# Minibinder variants against a lysozyme

The target is a lysozyme from Pseudomonadota.

Target sequence: MALRAVNQATIDLIKQYEGLGDGKPQTSAIDPYLDPVGIWTIGWGHAIVYQGRMLRGTADQATVNQLYPGGITEAQAEALLSGDLMNTGRDVSAAVTVPLNDNEFGALTSFTFNLGIGNLKSSTLLKKLNAGDRAGAADEFGKWVNAGGKPLPGLVKRRAAERALFLTPV

Starting binder: MEFSAEEPFLRLRRAVRAALRDADPEDARRFKRILKDLTNSGRSVEELKKSPDFNEFVELLRKYYGGDFDFSRSSFIKFLLYLDQ

Folding the sequences together gives this model.
């Protein structure tokens, strides 16, 4: 029914792994930039949408300047990231049948934001969690680190951070 | 009314950004070539999804971002339109 925002610990975790862009790094504000394929972006990968349309290329530069005339603060960029996480958080809440504290919810939302809701839904992690086995679910995070049969160090670190958050008492 | 889950295209976008940001120079060149070939081939969605280019594309996304991706016809068409900019 109600959307659930992730907590600051979750925002801080995701910021480490999703990358910040800044179109004018010489200023203190966070400014819009074009992503590698020409979509106007701000903050931690937030695609700029105006009147239901993603803004693209030099043709939309004037509109982007009008929307973000001095850029945004880090706090505003965090708010955009938190908003982008709302749909992922709703998917997590729909899939999980046991109560979640804010750290557990955040860890699962970060996991799902990276790996997709389909992977959460089919995972042994979710099966164990919904059976009430939080310790067993926590141990499942570390299994989601492979590409092409090899663990990738960046994914290993990301999953370990998510497991640690999941296990951190509120 | 319940709102539908995260649009699969947005997750694909994040994966492409991560791959281009984090890939070593050789993988970055291969990834850029593959992205161009996916939009310029004239192949149908079904032909693209069976191609070696698509397999290499998915492998690079998994390598640098992880997880599985929704390549249903509608999601993949939206993604190809995103790339064609």
């Amino acid at each position: 029914m109600a959307l659930r925002a992730v907590n600051q610990a979750t925002i801080d975790l995701i910021k480490q792994y999703e990358g910040l862009g800044d179109g004018k790094p010489q200023t203190s504000a966070i400014d819009p930039y074009l992503d590698p394929v020409g979509i106007w972006t701000i903050g931690w990968g937030h695609a700029i949408v105006y009147q239901g349309r993603m803004l693209r290329g030099t043709a939309d530069q004037a509109t982007v300047n009008q929307l973000y005339p001095g850029g945004i603060t880090e706090a505003q960029a965090e708010a955009l990231l938190s908003g982008d996480l709302m749909n992922t958080g709703r998917d997590v809440s729909a899939a999980v049948t046991v109560p979640l504290n804010d750290n557990e919810f955040g860890a699962l939302t970060s996991f799902t934001f990276n790996l997709g809701i389909g992977n959460l839904k089919s995972s042994t992690l979710l099966k164990k969690l919904n059976a009430g086995d939080r310790a067993g679910a926590a141990d499942e995070f570390g299994k989601w680190v492979n590409a092409g049969g090899k663990p990738l160090p960046g994914l290993v670190k990301r999953r370990a951070a998510e497991r640690a958050l999941f296990l951190t008492p509120v | 009314m319940e709102f539908s889950a995260e649009e699969p295209f947005l997750r694909l976008r994040r994966a492409v950004r991560a791959a281009l940001r984090d890939a070593d120079p050789e993988d970055a060149r291969r990834f850029k070539r593959i992205l161009k070939d996916l939009t310029n081939s004239g192949r149908s969605v079904e032909e693209l999804k069976k191609s070696p280019d698509f397999n290499e594309f998915v492998e690079l996304l998994r390598k640098y971002y992880g997880g599985d991706f929704d390549f249903s016809r509608s999601s993949f068409i939206k993604f190809l339109l995103y790339l064609d900019q």

All structures and binding outcomes here are computed predictions, not laboratory measurements.

## Glu7→Ile, Leu20→Ile, Asp68→Asn

Q: The starting binder has no reliable pose, so loop residues Glu7 and Asp68 and first-helix Leu20 have no assignable contacts. Going by predicted binding, keep or toss these replacements?

A: Keep; predicted binding improves greatly, making this variant the incumbent. Ile20 rests against target Pro36, Asn68 hydrogen-bonds to target Asn119 and Ser122, and Ile7 finds no steady partner. The new packing and hydrogen bonds may settle the pose, but no replacement can be credited alone.

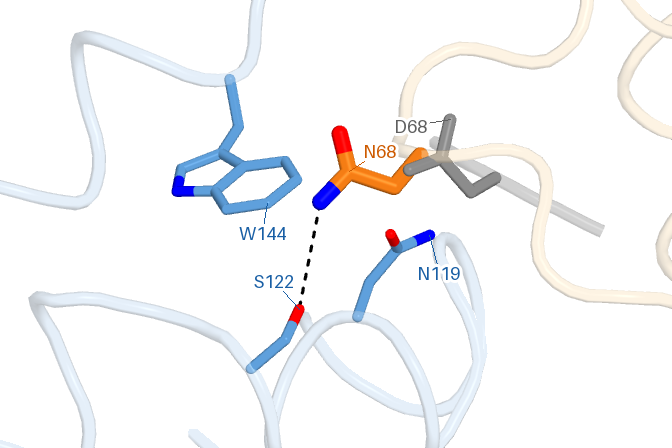
Asp68→Asn near target Asn119, Ser122 and Trp144, with the old side chain gray, the new orange and target residues blue. Each close-up shows one of several predicted models, with close polar atoms joined by dashes; some don't hold up in repeat predictions, and the text doesn't count them.

## Arg17→Met, Ala18→Gly, Asp22→Glu

Q: In the first helix, Arg17 forms a salt bridge with target Asp35, Ala18 grazes target Asn114, and Asp22 meets target Leu152. Is predicted binding lower or higher after these replacements?

A: Much lower. Met17 still touches Asp35 but cannot pair with its charge, Gly18 loses contact, and Glu22 meets target Gly154. The missing bridge and a helix loosened by glycine are plausible causes.

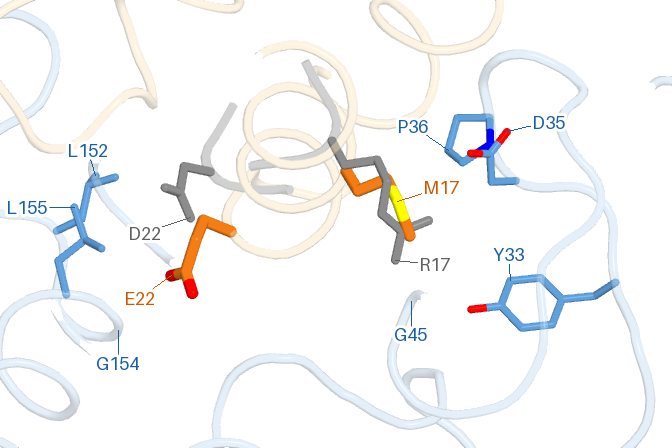
Arg17→Met and Asp22→Glu near target Asp35, Leu152 and Gly154.

## Phe3→Glu, Arg21→Leu, Asp22→Ala

Q: Loop residue Phe3 lies against target Leu3, Asn87 and Arg90, Arg21 pairs with target Glu18, and Asp22 touches target Leu152. How do these replacements alter modelled recognition?

A: It worsens. All three new side chains only brush the target. Giving up both aromatic packing and a salt bridge probably hurts.

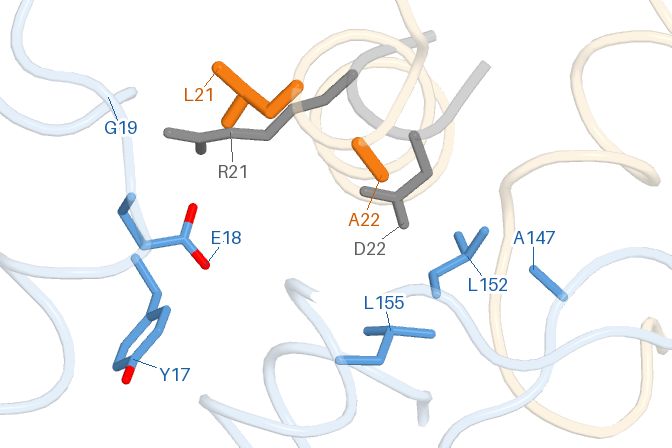
Arg21→Leu and Asp22→Ala near target Tyr17, Glu18 and Leu152.

## Arg17→Gln, Gly66→Ala, Phe79→Trp

Q: Arg17 bridges to target Asp35, loop residue Gly66 skims target Leu115, Trp144 and Asn146, and fifth-helix Phe79 covers target Val37. Is this variant predicted to outperform the incumbent?

A: No, it falls far short. Ala66 reaches target Leu155 and Trp79 retains Val37, but neutral Gln17 scarcely touches Asp35, again suggesting that the charge matters.

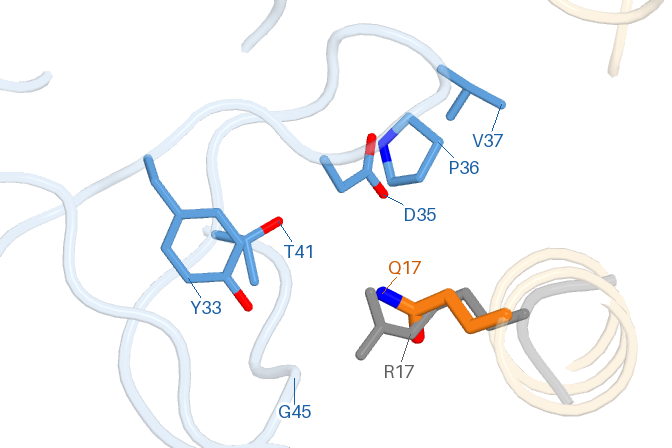
Arg17→Gln near target Asp35 and Gly45.

## Phe3→Gly, Arg17→Phe

Q: Phe3 contacts target Leu3, Asn87 and Arg90, while Arg17 pairs with target Asp35. Weaker or stronger in prediction: the binder with these replacements?

A: Far weaker, with no dependable pose. Glycine has no side chain to pack and phenylalanine no charge to offer, so two anchors probably disappear together.

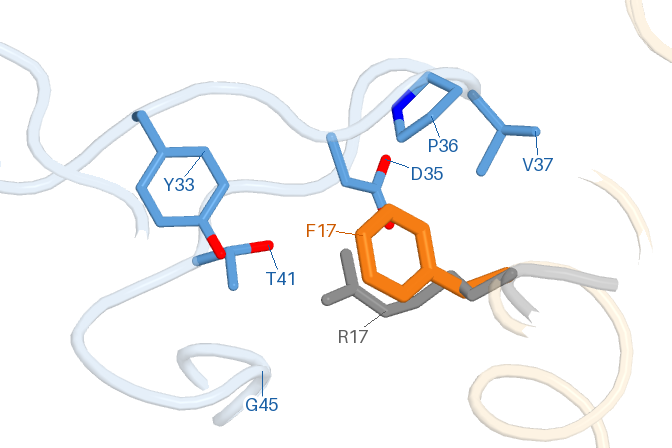
Arg17→Phe near target Tyr33, Asp35 and Pro36.

## Leu10→Thr, Ala18→Glu, Phe79→Leu

Q: First-helix Leu10 sits against target Met54, Ala18 grazes target Asn114, and Phe79 covers target Val37. Is this variant predicted to bind worse than the incumbent?

A: Yes, much worse, and its placement is uncertain. Smaller side chains may cover the two hydrophobic spots poorly, though the added charge at binder position 18 could also contribute.

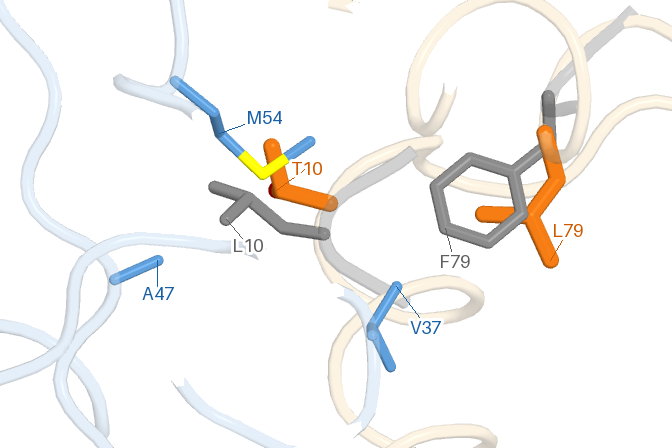
Leu10→Thr and Phe79→Leu, overlaid on the incumbent's pose, near target Val37, Ala47 and Met54.

## Lys32→Arg, Lys63→Pro

Q: Second-helix Lys32 leans on target Pro36, and fourth-helix Lys63 makes a backbone-to-backbone hydrogen bond with target Gly148. Keep or toss, for predicted binding?

A: Toss; it worsens. Arg32 retains Pro36, but Pro63 bonds through its backbone to target Asn119 instead. The pose shifts, and binder Arg17 loses its salt bridge. Proline's constrained backbone may drive the rearrangement.

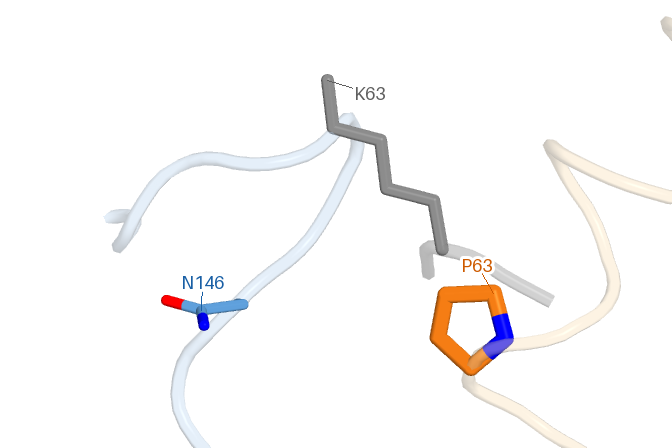
Lys63→Pro near target Asn146, with the old binder overlaid on the new pose.

## Arg13→Lys, Gly66→Met, Tyr82→Gly

Q: First-helix Arg13 bridges to target Asp35, hydrogen-bonds to Thr41 and the Gly45 backbone, and touches Ile39 and Ala47. Gly66 skims target Leu115, and fifth-helix Tyr82 packs and hydrogen-bonds at target Met54. Is expected binding lower or higher afterwards?

A: Lower, and the pose moves. Lys13 keeps those contacts except the Gly45 bond, and Gly82 gives up Met54. Met66 packs against target Leu115 and Leu155, apparently too little to offset the lost arginine and tyrosine interactions.

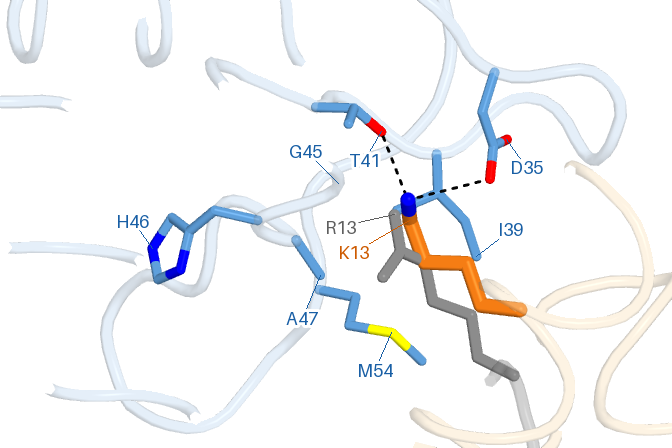
Arg13→Lys near target Asp35, Thr41 and Gly45.

## Gly66→Ala, Phe79→Ala

Q: Gly66 lightly touches target Leu115, Trp144 and Asn146, and Phe79 covers target Val37. How does modelled recognition change with alanine at both?

A: It worsens. Ala66 makes only glancing contacts and Ala79 no steady ones. The pose shifts, separating binder Lys63 from target Gly148. The missing ring or a stiffer loop could be responsible.

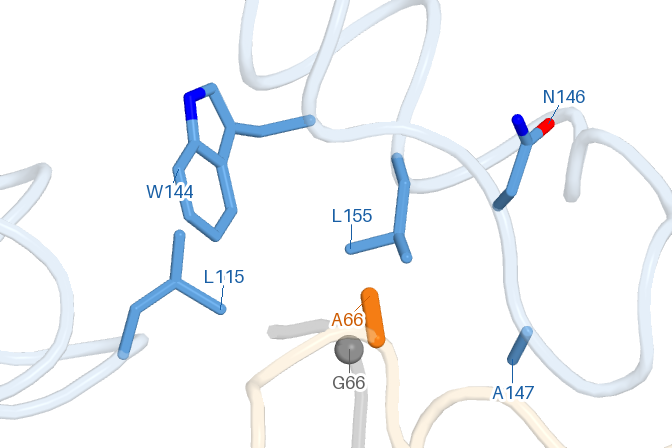
Gly66→Ala near target Leu115, Asn146, Ala147 and Leu155.

## Phe9→Met, Leu10→Val, Arg21→Ile

Q: Loop residue Phe9 brushes target Met54, Leu10 packs against it, and Arg21 pairs with target Glu18. Is this variant expected to outperform the incumbent?

A: No, it does far worse, without a credible pose. Valine may be too short to reach Met54, and isoleucine cannot form the salt bridge.

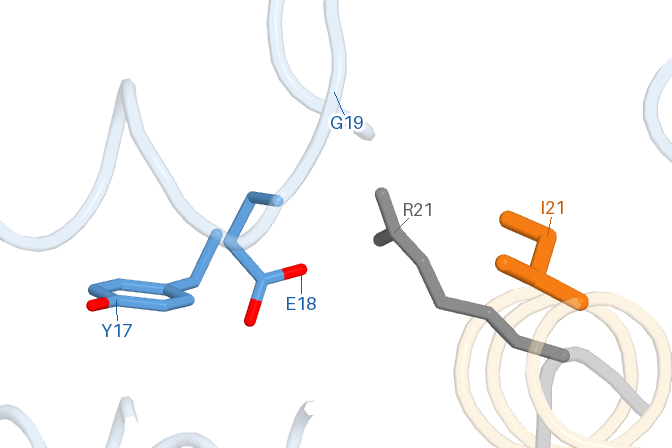
Arg21→Ile, overlaid on the incumbent's pose, near target Tyr17, Glu18 and Gly19.

## Lys32→Asp, Lys63→Leu, Asn68→Leu

Q: Lys32 touches target Pro36, Lys63 bonds to the target's Gly148 backbone, and Asn68 bonds to target Asn119 and Ser122. Is this variant predicted to be weaker or stronger?

A: Much weaker. Asp32 loses Pro36, Leu63 merely packs against Gly148, and Leu68 lies against target Leu115 and Gly116. Hydrophobic contact seems a poor substitute for the hydrogen bonds, although binder Arg17 also trades target Asp35 for Glu18.

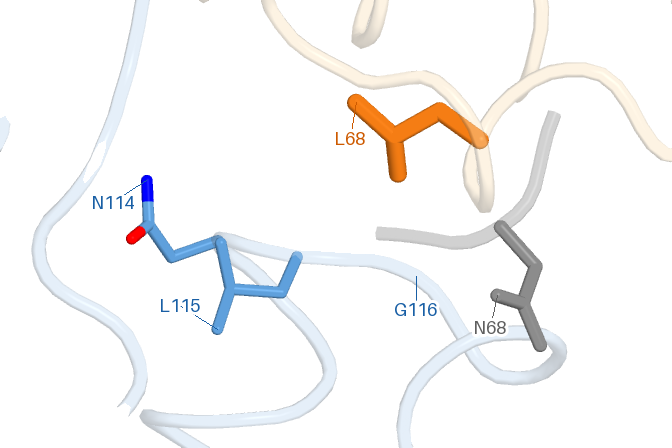
Asn68→Leu near target Asn114, Leu115 and Gly116, with the old binder overlaid on the new pose.

## Phe3→Glu, Lys32→Ile

Q: Phe3 rests on target Leu3, Asn87 and Arg90, and Lys32 on target Pro36. Is this variant's modelled binding worse than the incumbent's?

A: Yes, far worse; no trustworthy pose emerges. Glutamate probably cannot replace the ring's packing, even with Arg90 nearby, and isoleucine lacks lysine's reach and charge.

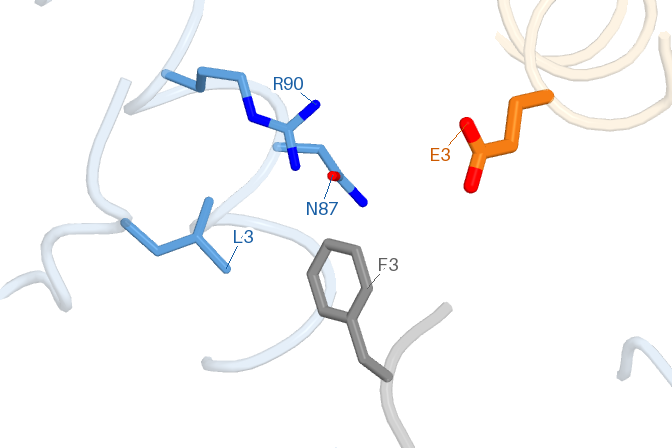
Phe3→Glu, overlaid on the incumbent's pose, near target Leu3, Asn87 and Arg90.

## Lys32→Val, Leu35→Glu

Q: From the second helix, Lys32 and Leu35 touch target Pro36 and Val37, respectively. Does predicted binding say keep or toss?

A: Toss; it drops sharply and the pose becomes unreliable. A shorter side chain and a negative charge probably suit this nonpolar target loop poorly.

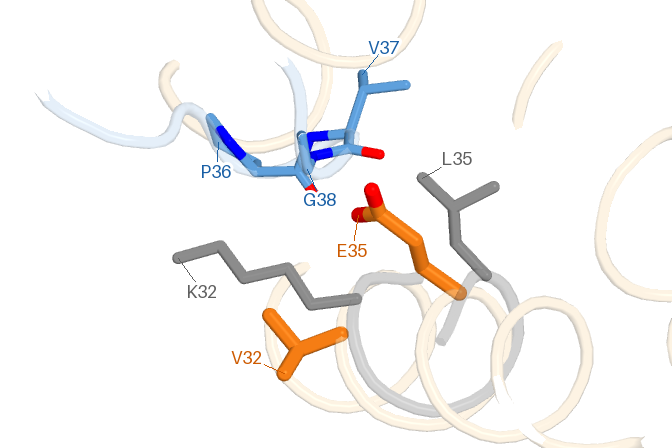
Leu35→Glu and Lys32→Val, overlaid on the incumbent's pose, near target Pro36, Val37 and Gly38.

## Leu35→Ala, Gly67→Asn, Tyr82→Ser

Q: Leu35 touches target Val37, loop residue Gly67 skims target Leu115, Asn119 and Trp144, and Tyr82 packs and hydrogen-bonds at target Met54. Is predicted binding lower or higher with these replacements?

A: Far lower, with no convincing pose. Serine keeps a hydroxyl but lacks tyrosine's ring and reach, which may matter alongside the trimmed leucine and altered loop.

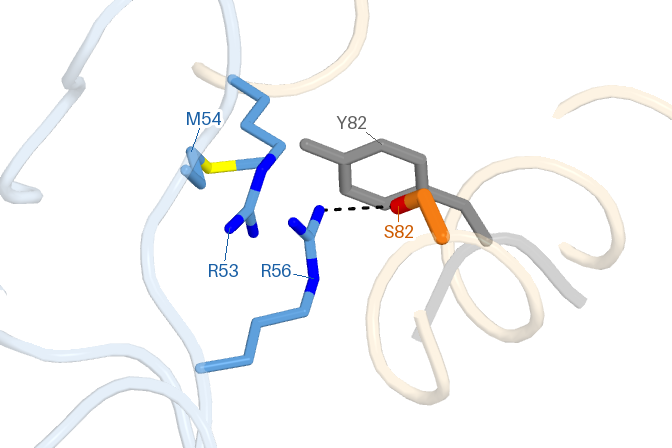
Tyr82→Ser near target Arg53, Met54 and Arg56.

## Tyr64→Asn, Ser75→Asp

Q: Fourth-helix Tyr64 packs against target Ala147 and Gly148, while fifth-helix Ser75 has no steady target contact. How do these replacements alter modelled recognition?

A: It improves, and this variant becomes the incumbent. Asn64 only brushes target Ala147 and Leu152, and Asp75 has no steady partner, so their contacts do not explain the gain. Elsewhere, binder Phe3 gains target Met86 and Ile7 gains target Val49 and Gly52, while binder Arg11, Asp22 and Leu35 lose contacts.

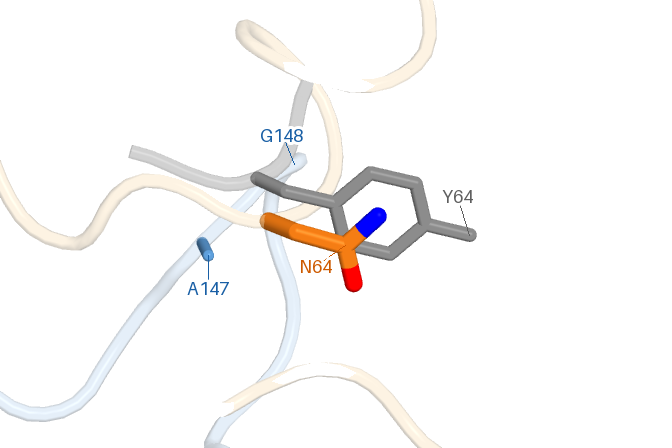
Tyr64→Asn near target Ala147 and Gly148.

## What this target wants

The best design carries Glu7→Ile, Leu20→Ile, Tyr64→Asn, Asp68→Asn and Ser75→Asp. It has a confidently modelled interface and is predicted to bind far better than the start.

Final binder: MEFSAEIPFLRLRRAVRAAIRDADPEDARRFKRILKDLTNSGRSVEELKKSPDFNEFVELLRKNYGGNFDFSRSDFIKFLLYLDQ

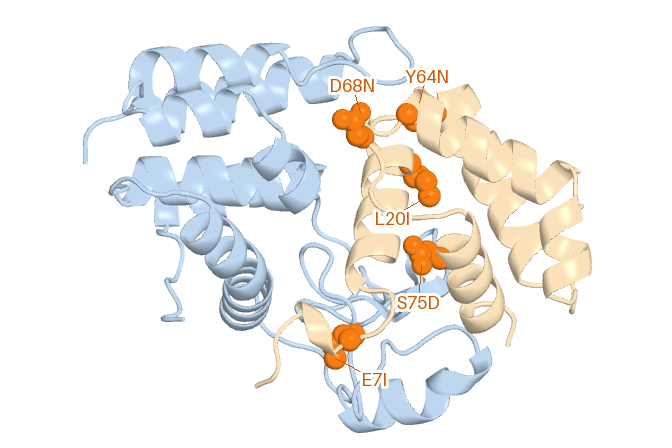
The final complex, with the target pale blue, the binder pale orange and side chains differing from the start as orange spheres.

Because every variant combines replacements, preferences at single positions are inferences. The predictions favor arginines along the binder's first helix: Arg13 and Arg17 facing target Asp35, and Arg21 facing target Glu18, despite the target's nearby Arg158.

They also favor substantial hydrophobic side chains: binder Phe3 against target Leu3, Met86 and Asn87, Ile7 against Val49, Leu10 against Met54, and Val16 and Phe79 against Val37. Binder Lys32 lends its long side chain to target Pro36, and Tyr82 supplies packing and hydrogen bonds around target Arg53, Met54 and Arg56. Backbone hydrogen bonds tie binder Arg62 and Lys63 to target Gly148, and Asn68 to target Asn119, while binder position 64 needs no aromatic ring.

The predictions argue against neutralizing the three arginines, shrinking the hydrophobic anchors, placing acids at binder positions 3, 32 or 35, and disturbing the backbone at position 63 or the glycines at 66 and 67.